# Reshaping a nanobody against cobyric acid synthase

The starting design is a 117-residue nanobody modelled against the GATase cobBQ-type domain of cobyric acid synthase from Rhodobacter capsulatus.

Target sequence: GTVIACLTLSRIANFDDLDPLAAEPGVRMVMVQPGQPIPAEARLVILPGSKSTRGDLAFLREQGWDIDLAAHVRRGGHVLGICGGYQMLGRSVADPEGIEGPAGTTPGLGLLDVETVMTPDKRLTRVRVRATHAGSGLAVEGYEIHIGRTEGADRARPFAIVEGQNEGAMSADGRVIGSYLHGLFGADAF

Starting nanobody: QVQLQESGGGLVQPGGSLRLSCAASGFTLGKYSMRWYRQAPGEEREFVAFIDKKSPSTNYADSVKGRFTISRDNGKNTLYLQMNSLKPEDTAVYFCVAFRPGPGRSWGQGTQVTVSS

Folding the sequences together gives this model.
């Protein structure tokens, strides 16, 4: 079966988004614990949402997962970042108002050409989404939960279209994807 | 300023033992989790062993479990890898890494371990 690895971040948010994927036949979900490397056999690595993006970036680096992610991408593996995980994939995460901790800017993982600025507004809304990732244009229901704004060149390759606007980002080769959308795994299986 | 220097490699027969050292300068090694990695010719670096910053918690690649032991001496600011029951497939350049929270990693030259009859 297909191995999907998910990083067990110290401040994970919305962890239940992965439950439908873990139940999928032919999928073996591996929850990578602190101190463990990302399995070399993983086809997809998921960076879940986090209550402290910059804090969990530091935590991720303290586990050496930045090294493991780089190797995964070099082997042609796929990466999905959700919400805080999406923010971590970019070039930088700025929190000038200190919403999640001390104010400042932290370099991101650099896997997507985007930058994130934390904002105090939190969004929670149910949305109808047109998925663009497989070129299908399928309408899918999900919901948007996040703080922060993410902009950059890879937004020209969105994960989805929400109310006529680009949502998420993809790397040029399509292997690294980020999105603020939640709840989509119930409709899609990889 | 911040440096890790690997040493202790060499040529050894199958079944033999080596102890690798990784001396840290410019930072306190015991404040950070650390790993040993190895790289055989033409291959990517692979995980070998991990030691946690705050506890004796360790983790090993399946291929070396029971044969290799990671440890450190904070008084000497040095990380070790004790390698027993060496096999030809353990032949590689071995590197140590300290997991400081900042971005980017620098890899040193490593230390060569060659296991051959």
């Amino acid at each position: 079966g297909t191995v999907i690895a998910c990083l067990t971040l110290s401040r994970i948010a919305n962890f239940d988004d992965l439950d439908p994927l873990a139940a999928e036949p032919g999928v073996r979900m591996v929850m990578v614990q602190p101190g463990q490397p990302i399995p070399a056999e993983a086809r997809l690595v998921i960076l879940p949402g986090s209550k402290s993006t910059r804090g969990d970036l530091a935590f991720l680096r303290e586990q050496g997962w930045d090294i493991d992610l780089a190797a995964h991408v070099r082997r042609g593996g796929h990466v999905l970042g959700i919400c805080g995980g999406y923010q971590m994939l970019g070039r930088s995460v700025a929190d000038p108002e200190g919403i999640e901790g001390p104010a400042g800017t932290t370099p991101g993982l650099g896997l997507l050409d985007v930058e994130t600025v934390m904002t105090p507004d939190k969004r929670l809304t149910r949305v109808r989404v047109r998925a663009t990732h497989a070129g299908s244009g399928l309408a899918v229901e999900g919901y948007e939960i996040h703080i922060g704004r993410t902009e950059g060149a890879d937004r020209a390759r969105p994960f989805a279209i929400v109310e006529g606007q680009n949502e998420g980002a993809m790397s040029a080769d399509g292997r690294v994807i980020g999105s603020y959308l939640h709840g989509l795994f119930g409709a899609d299986a990889f | 300023q911040v440096q890790l220097q690997e040493s202790g490699g060499g040529l050894v027969q199958p079944g033999g033992s080596l102890r690798l050292s990784c001396a840290a300068s410019g930072f306190t090694l015991g404040k950070y989790s650390m790993r040993w990695y190895r790289q055989a010719p033409g291959e990517e670096r692979e995980f070998v062993a991990f030691i946690d910053k705050k506890s004796p918690s360790t983790n090993y690649a399946d291929s070396v479990k029971g044969r290799f032991t990671i440890s450190r001496d904070n008084g000497k600011n040095t990380l070790y890898l004790q390698m027993n029951s060496l096999k030809p497939e353990d032949t590689a350049v071995y590197f140590c890494v300290a997991f400081r929270p900042g971005p980017g990693r620098s890899w040193g030259q490593g230390t060569q371990v060659t296991v051959s009859s």

Positions run sequentially along each chain and do not follow an antibody numbering scheme. All structures and changes in binding here come from a computer model's assessment of predicted interfaces, with nothing measured.

The nanobody sits across a largely helical stretch of the target, from A58 to R74, and a neighbouring loop. Its R35, E44, K53 and R105 form salt bridges with target D68, R74, E62 and D66, respectively. Binder Y37, F99, R105 and W107 gather around target I67, while binder F47 and F50 cover the loop at target P37 and G35. Each mutant is built on the best design so far, the working design, and compared with it.

## P to A at position 101

This CDR3 substitution is expected to reduce affinity. The proline rests against target A58 and E62, and with alanine the model finds no reliable placement for the nanobody. The ring may supply both contact surface and loop stiffness, so it stays.

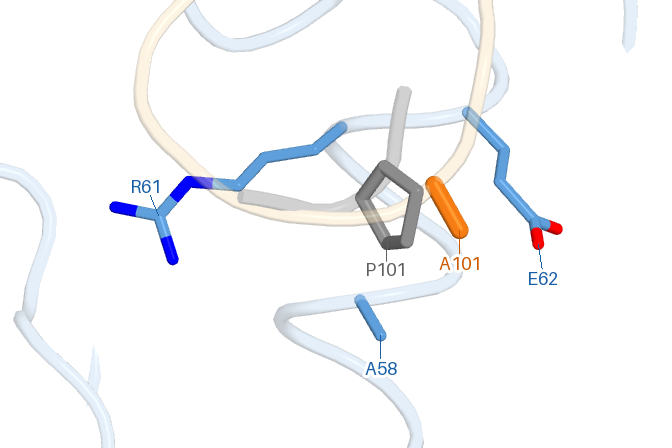
P to A at position 101 near target A58, R61 and E62, with the old side chain gray, the new one orange and target residues blue. Dashes in these pictures mark polar contacts in a single prediction; the text counts only contacts that most of the models share.

## R to H at position 105

Predicted binding is much stronger with histidine at this CDR3 position. Arginine forms a salt bridge with target D66, hydrogen bonds to the backbone of R61 and touches I67. Histidine lies against all three and hydrogen bonds to D66. A compact polar ring may fit better here, without bringing a full positive charge close to target R61. This mutant becomes the working design.

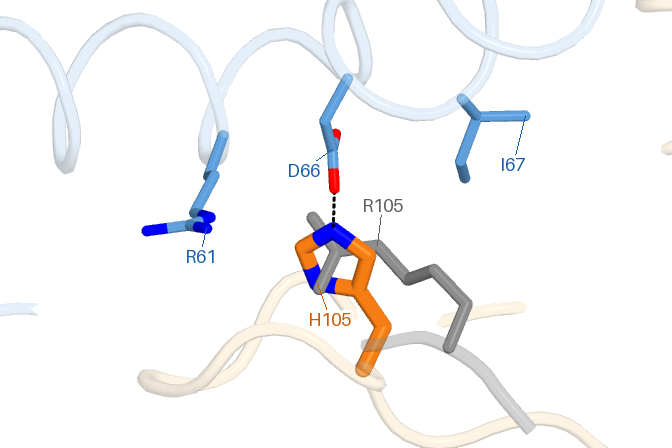
R to H at position 105 with target R61, D66 and I67.

## P to N at position 103

Predicted binding is essentially unchanged. The CDR3 proline touches target P107, whereas asparagine finds no lasting partner, and binder P101 gains contact with target E62. The P107 contact seems dispensable, but without an improvement the proline is retained.

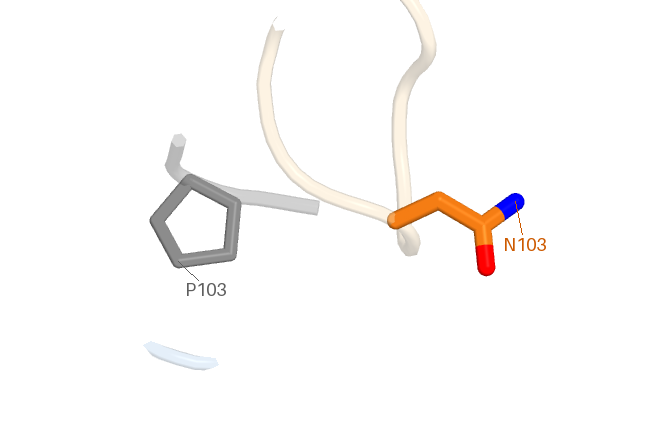
P to N at position 103, with the old binder laid onto the new pose and no target residue near enough to draw.

## R to L at position 35 and H to W at position 105

Together these are expected to reduce affinity sharply, and the model cannot settle on a pose. Leucine cannot reproduce binder R35's salt bridge to target D68 or its hydrogen bond to the Q63 backbone. Tryptophan may also crowd the histidine's site by target D66. Either could be responsible, and neither is kept.

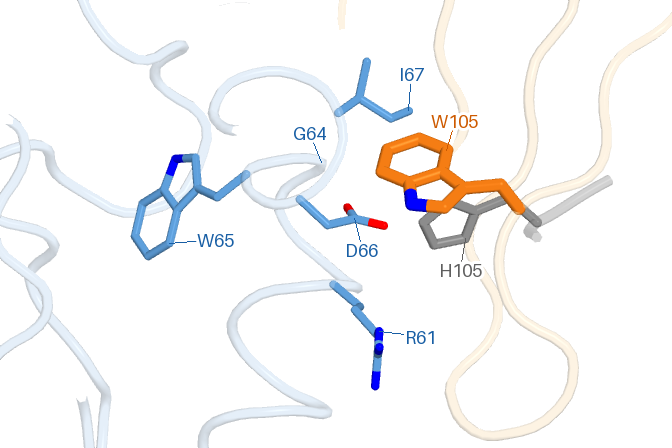
H to W at position 105, laid onto the earlier pose, with target R61, G64, W65, D66 and I67.

## S to W at position 33

Tryptophan at this CDR1 position makes predicted binding much weaker. Serine only grazes target E62, and the mutant has no dependable pose. A light contact need not mean spare room, and the large ring probably does not fit. Serine stays.

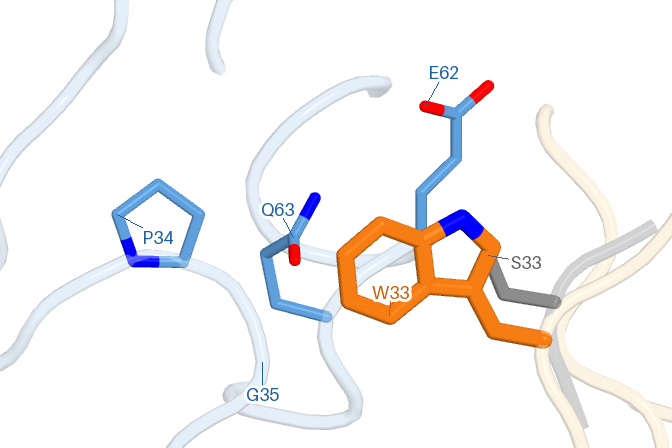
S to W at position 33 with target P34, G35, E62 and Q63.

## N to K at position 59 and G to K at position 102

The two lysines leave expected affinity about the same. In CDR2, N59 touches target G35 and Q36, while lysine keeps only G35. In CDR3, the glycine's faint contact with target R61 disappears, and elsewhere binder Y37 loses target I67. Neither new charge finds a salt bridge, and the pair is set aside.

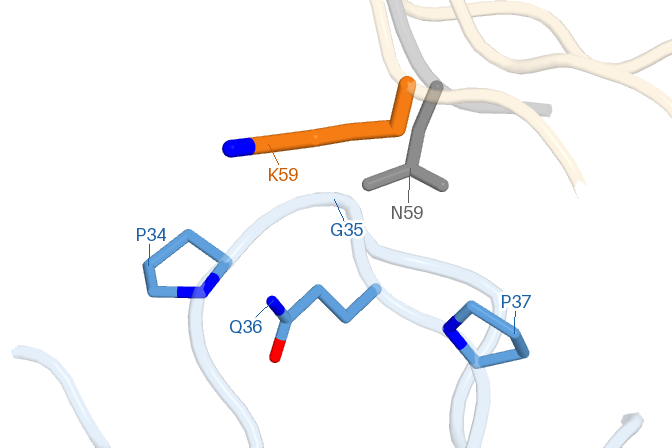
N to K at position 59 with target P34, G35, Q36 and P37.

## R to F at position 35 and P to Y at position 103

Predicted binding is far weaker for this mutant, which the model cannot place with confidence. Phenylalanine offers target D68 no charge partner, and tyrosine puts a bulky ring where proline meets target P107. Losing the arginine is a plausible cause, though the effects cannot be separated. Both substitutions are dropped.

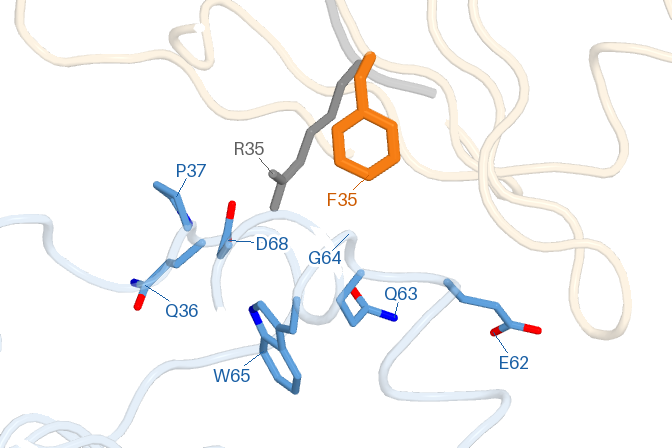
R to F at position 35, laid onto the earlier pose, with target Q36, P37, E62, Q63, G64, W65 and D68.

## S to I at position 33

Isoleucine is expected to reduce affinity. It trades the serine's light touch on target E62 for packing against Q63, so a firmer contact does not guarantee a gain. Along with the tryptophan result, this suggests that hydrophobic bulk suits this polar spot poorly. The working design is unchanged.

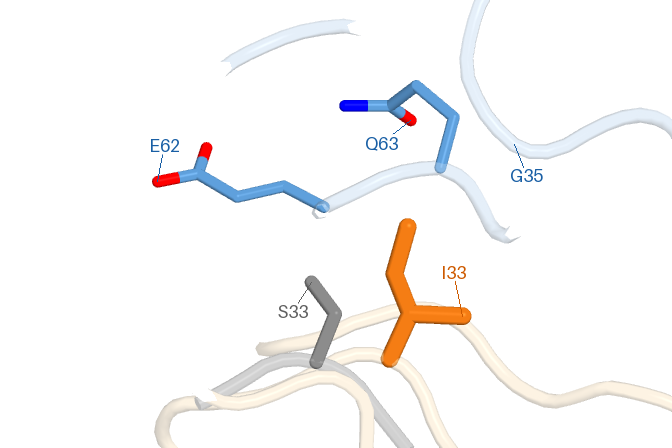
S to I at position 33 with target G35, E62 and Q63.

## F to L at position 50

With leucine in this CDR2 position, predicted binding is much weaker. The phenylalanine lies against target G35, and no convincing pose remains without it. Glycine leaves its backbone exposed, and a flat ring probably covers that better than a branched chain. Phenylalanine stays.

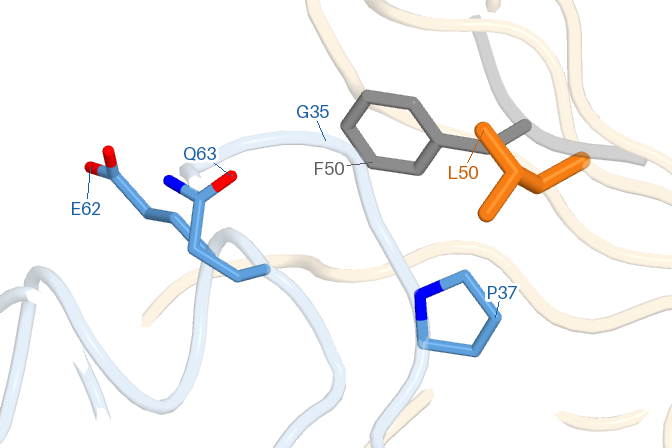
F to L at position 50 with target G35, P37, E62 and Q63.

## R to H at position 35 and H to K at position 105

This pair is expected to reduce affinity greatly, leaving the pose uncertain. Histidine is shorter than arginine and usually neutral, making it a poor partner for target D68. Lysine could pair with target D66 but lacks the ring that sits against R61 and I67. The loss cannot be assigned to either alone, and both are discarded.

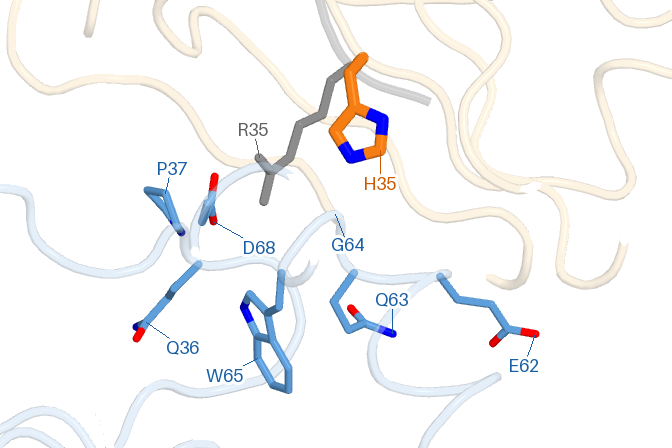
R to H at position 35, laid onto the earlier pose, with target Q36, P37, E62, Q63, G64, W65 and D68.

## R to S at position 100

Serine here is expected to enhance affinity. The CDR3 arginine has no consistent target contact, and serine only brushes target R61 and E62. The neighbours change more: binder P101 gains contacts with target A58 and E62, and binder P103 with R61, although binder Y37 loses I67. Removing a long, charged side chain may let the loop settle against the helix. This mutant is the new working design.

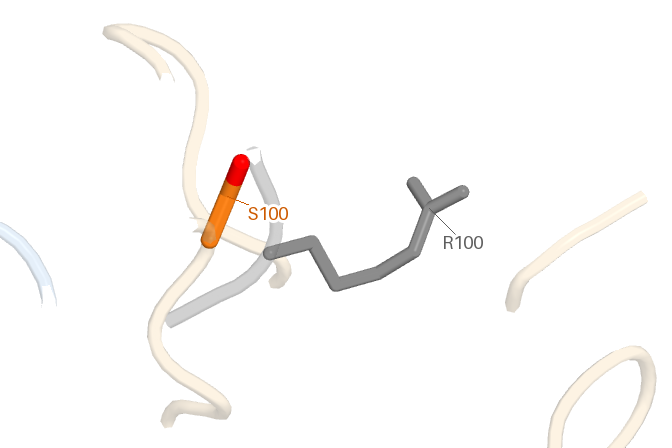
R to S at position 100, with no target residue near enough to draw.

## F to I at position 99

Predicted binding is weaker with isoleucine. The CDR3 phenylalanine spans target E62, Q63, G64 and I67, while isoleucine reaches only E62. Binder P101 also loses target A58, and binder P103 loses R61. New contacts from binder R35 to the target's G64 backbone, and from binder Y37 to I67 and D68, apparently do not compensate. The substitution is not kept.

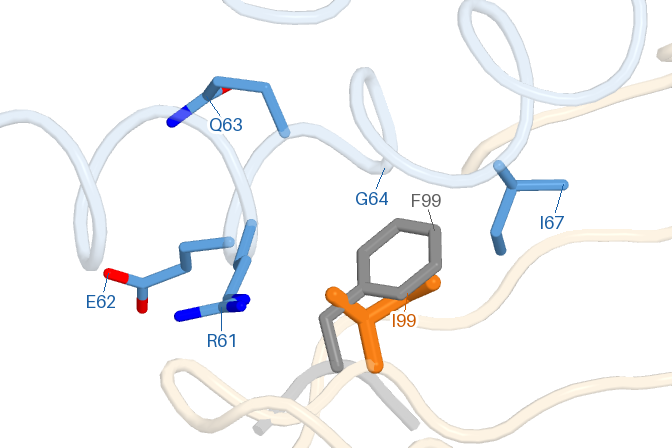
F to I at position 99 with target R61, E62, Q63, G64 and I67.

## R to H at position 35

On its own, this CDR1 substitution is expected to reduce affinity sharply. Arginine pairs with target D68, hydrogen bonds to the Q63 backbone and rests on G64, while histidine merely skims E62 and Q63. Binder K53 loses its salt bridge to target E62, and binder N59 leaves G35. Binder Y37 picks up target I67 and D68, and binder E44 picks up A71, without rescuing the result. Arginine's reach and charge appear to anchor the interface, so it stays.

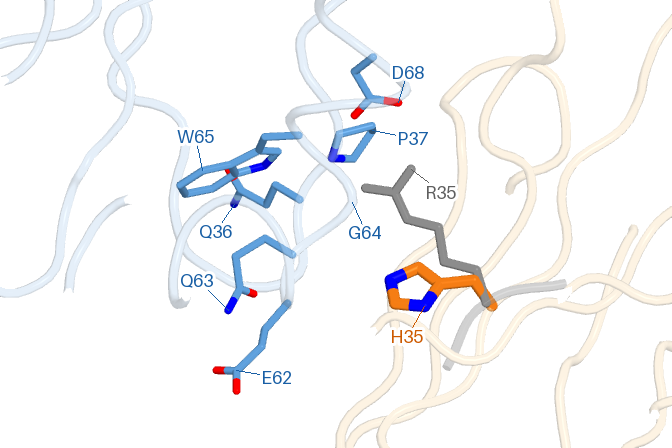
R to H at position 35 with target Q36, P37, E62, Q63, G64, W65 and D68.

## S to N at position 33 and F to L at position 99

Predicted binding is stronger with this pair. Asparagine turns the serine's marginal contact into a hydrogen bond with the backbone of target E62. Leucine keeps target E62 and G64 but gives up Q63 and I67. The new hydrogen bond is an appealing explanation, but neither substitution is tested alone. Both enter the working design.

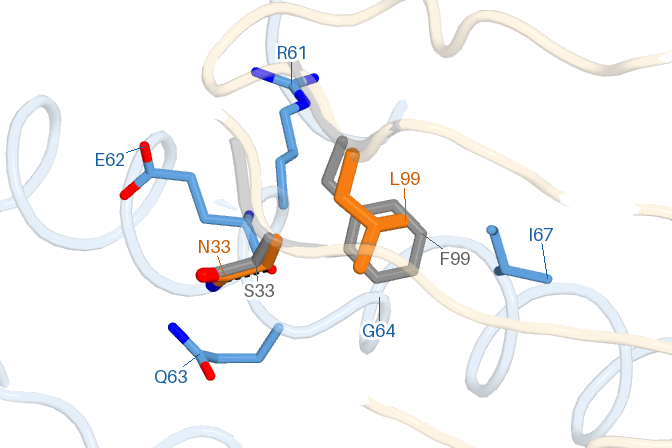
F to L at position 99 and S to N at position 33 with target R61, E62, Q63, G64 and I67.

## G to N at position 102

Expected affinity holds about steady. Glycine and asparagine both make only glancing contact with target R61, suggesting that this CDR3 side chain has little to do at the interface. Glycine is retained.

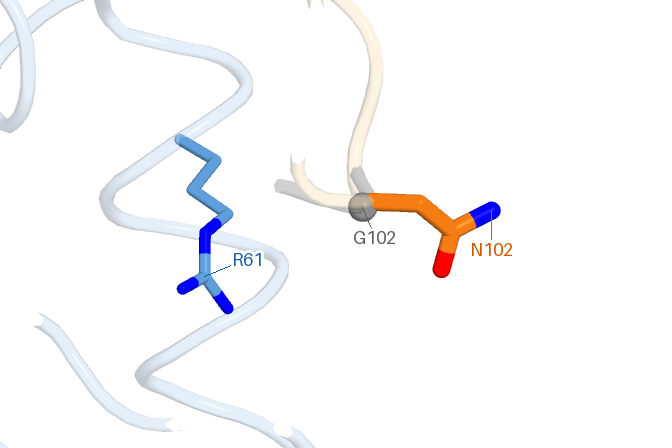
G to N at position 102 with target R61.

## L to I at position 99 and P to G at position 103

These substitutions make predicted binding far weaker. Isoleucine touches target E62 and G64 just as leucine does, while glycine gives up target P107 and only grazes R61 and D66. Binder Y37 gains a hydrogen bond to target D68, and binder P101 loses A58, as in the earlier isoleucine mutant. The contacts hardly explain so large a drop. Isoleucine's branching near the backbone or glycine's flexibility may unsettle CDR3, and neither is kept.

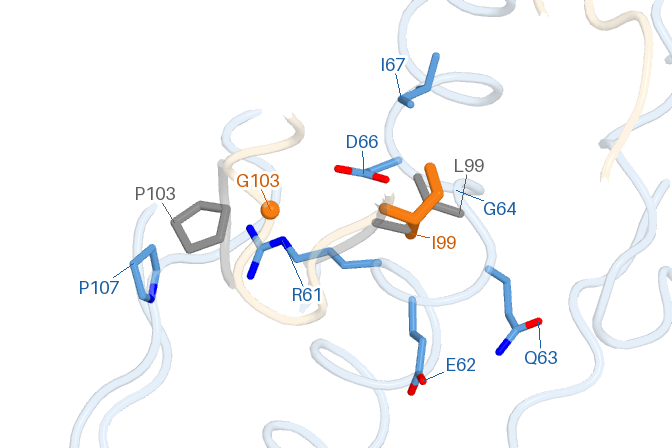
L to I at position 99 and P to G at position 103 with target R61, E62, Q63, G64, D66, I67 and P107.

## The final design

The best design overall carries S to N at position 33, F to L at position 99, R to S at position 100 and R to H at position 105. Its modelled interface is confident, and its predicted binding is much stronger than that of the starting design.

Final nanobody: QVQLQESGGGLVQPGGSLRLSCAASGFTLGKYNMRWYRQAPGEEREFVAFIDKKSPSTNYADSVKGRFTISRDNGKNTLYLQMNSLKPEDTAVYFCVALSPGPGHSWGQGTQVTVSS

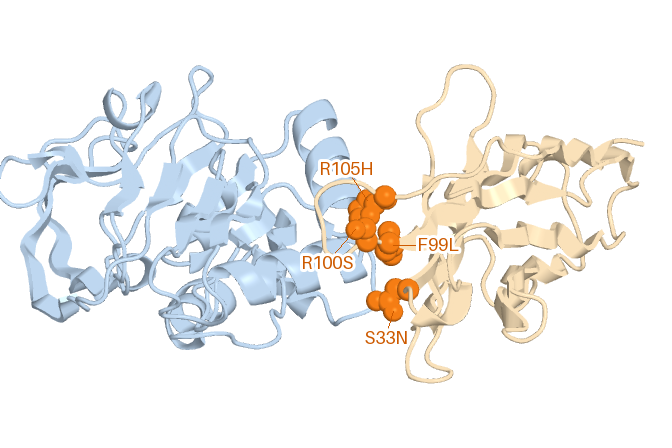
The final complex, with the target pale blue, the binder pale orange and side chains that differ from the start as orange spheres.

## What this target wants

The predictions favor arginine at binder position 35, reaching target D68 and the backbone of Q63 and G64, and an aromatic ring at 50 over target G35. They favor histidine over arginine at 105, against target R61, D66 and I67, and proline at 101 against A58 and E62. A small residue does better than arginine at 100. A modest polar side chain suits 33, where asparagine does well in combination with leucine at 99.

Binder Y37 and W107 on target I67, F47 on P37, and the salt bridges from binder E44 and K53 complete the interface, though none is tested by substitution. Positions 59, 102 and 103 accept some polar replacements without a predicted gain. The changes to avoid, by these predictions, are replacing R35, removing the ring at 50 or 101, adding hydrophobic bulk at 33 and placing isoleucine at 99.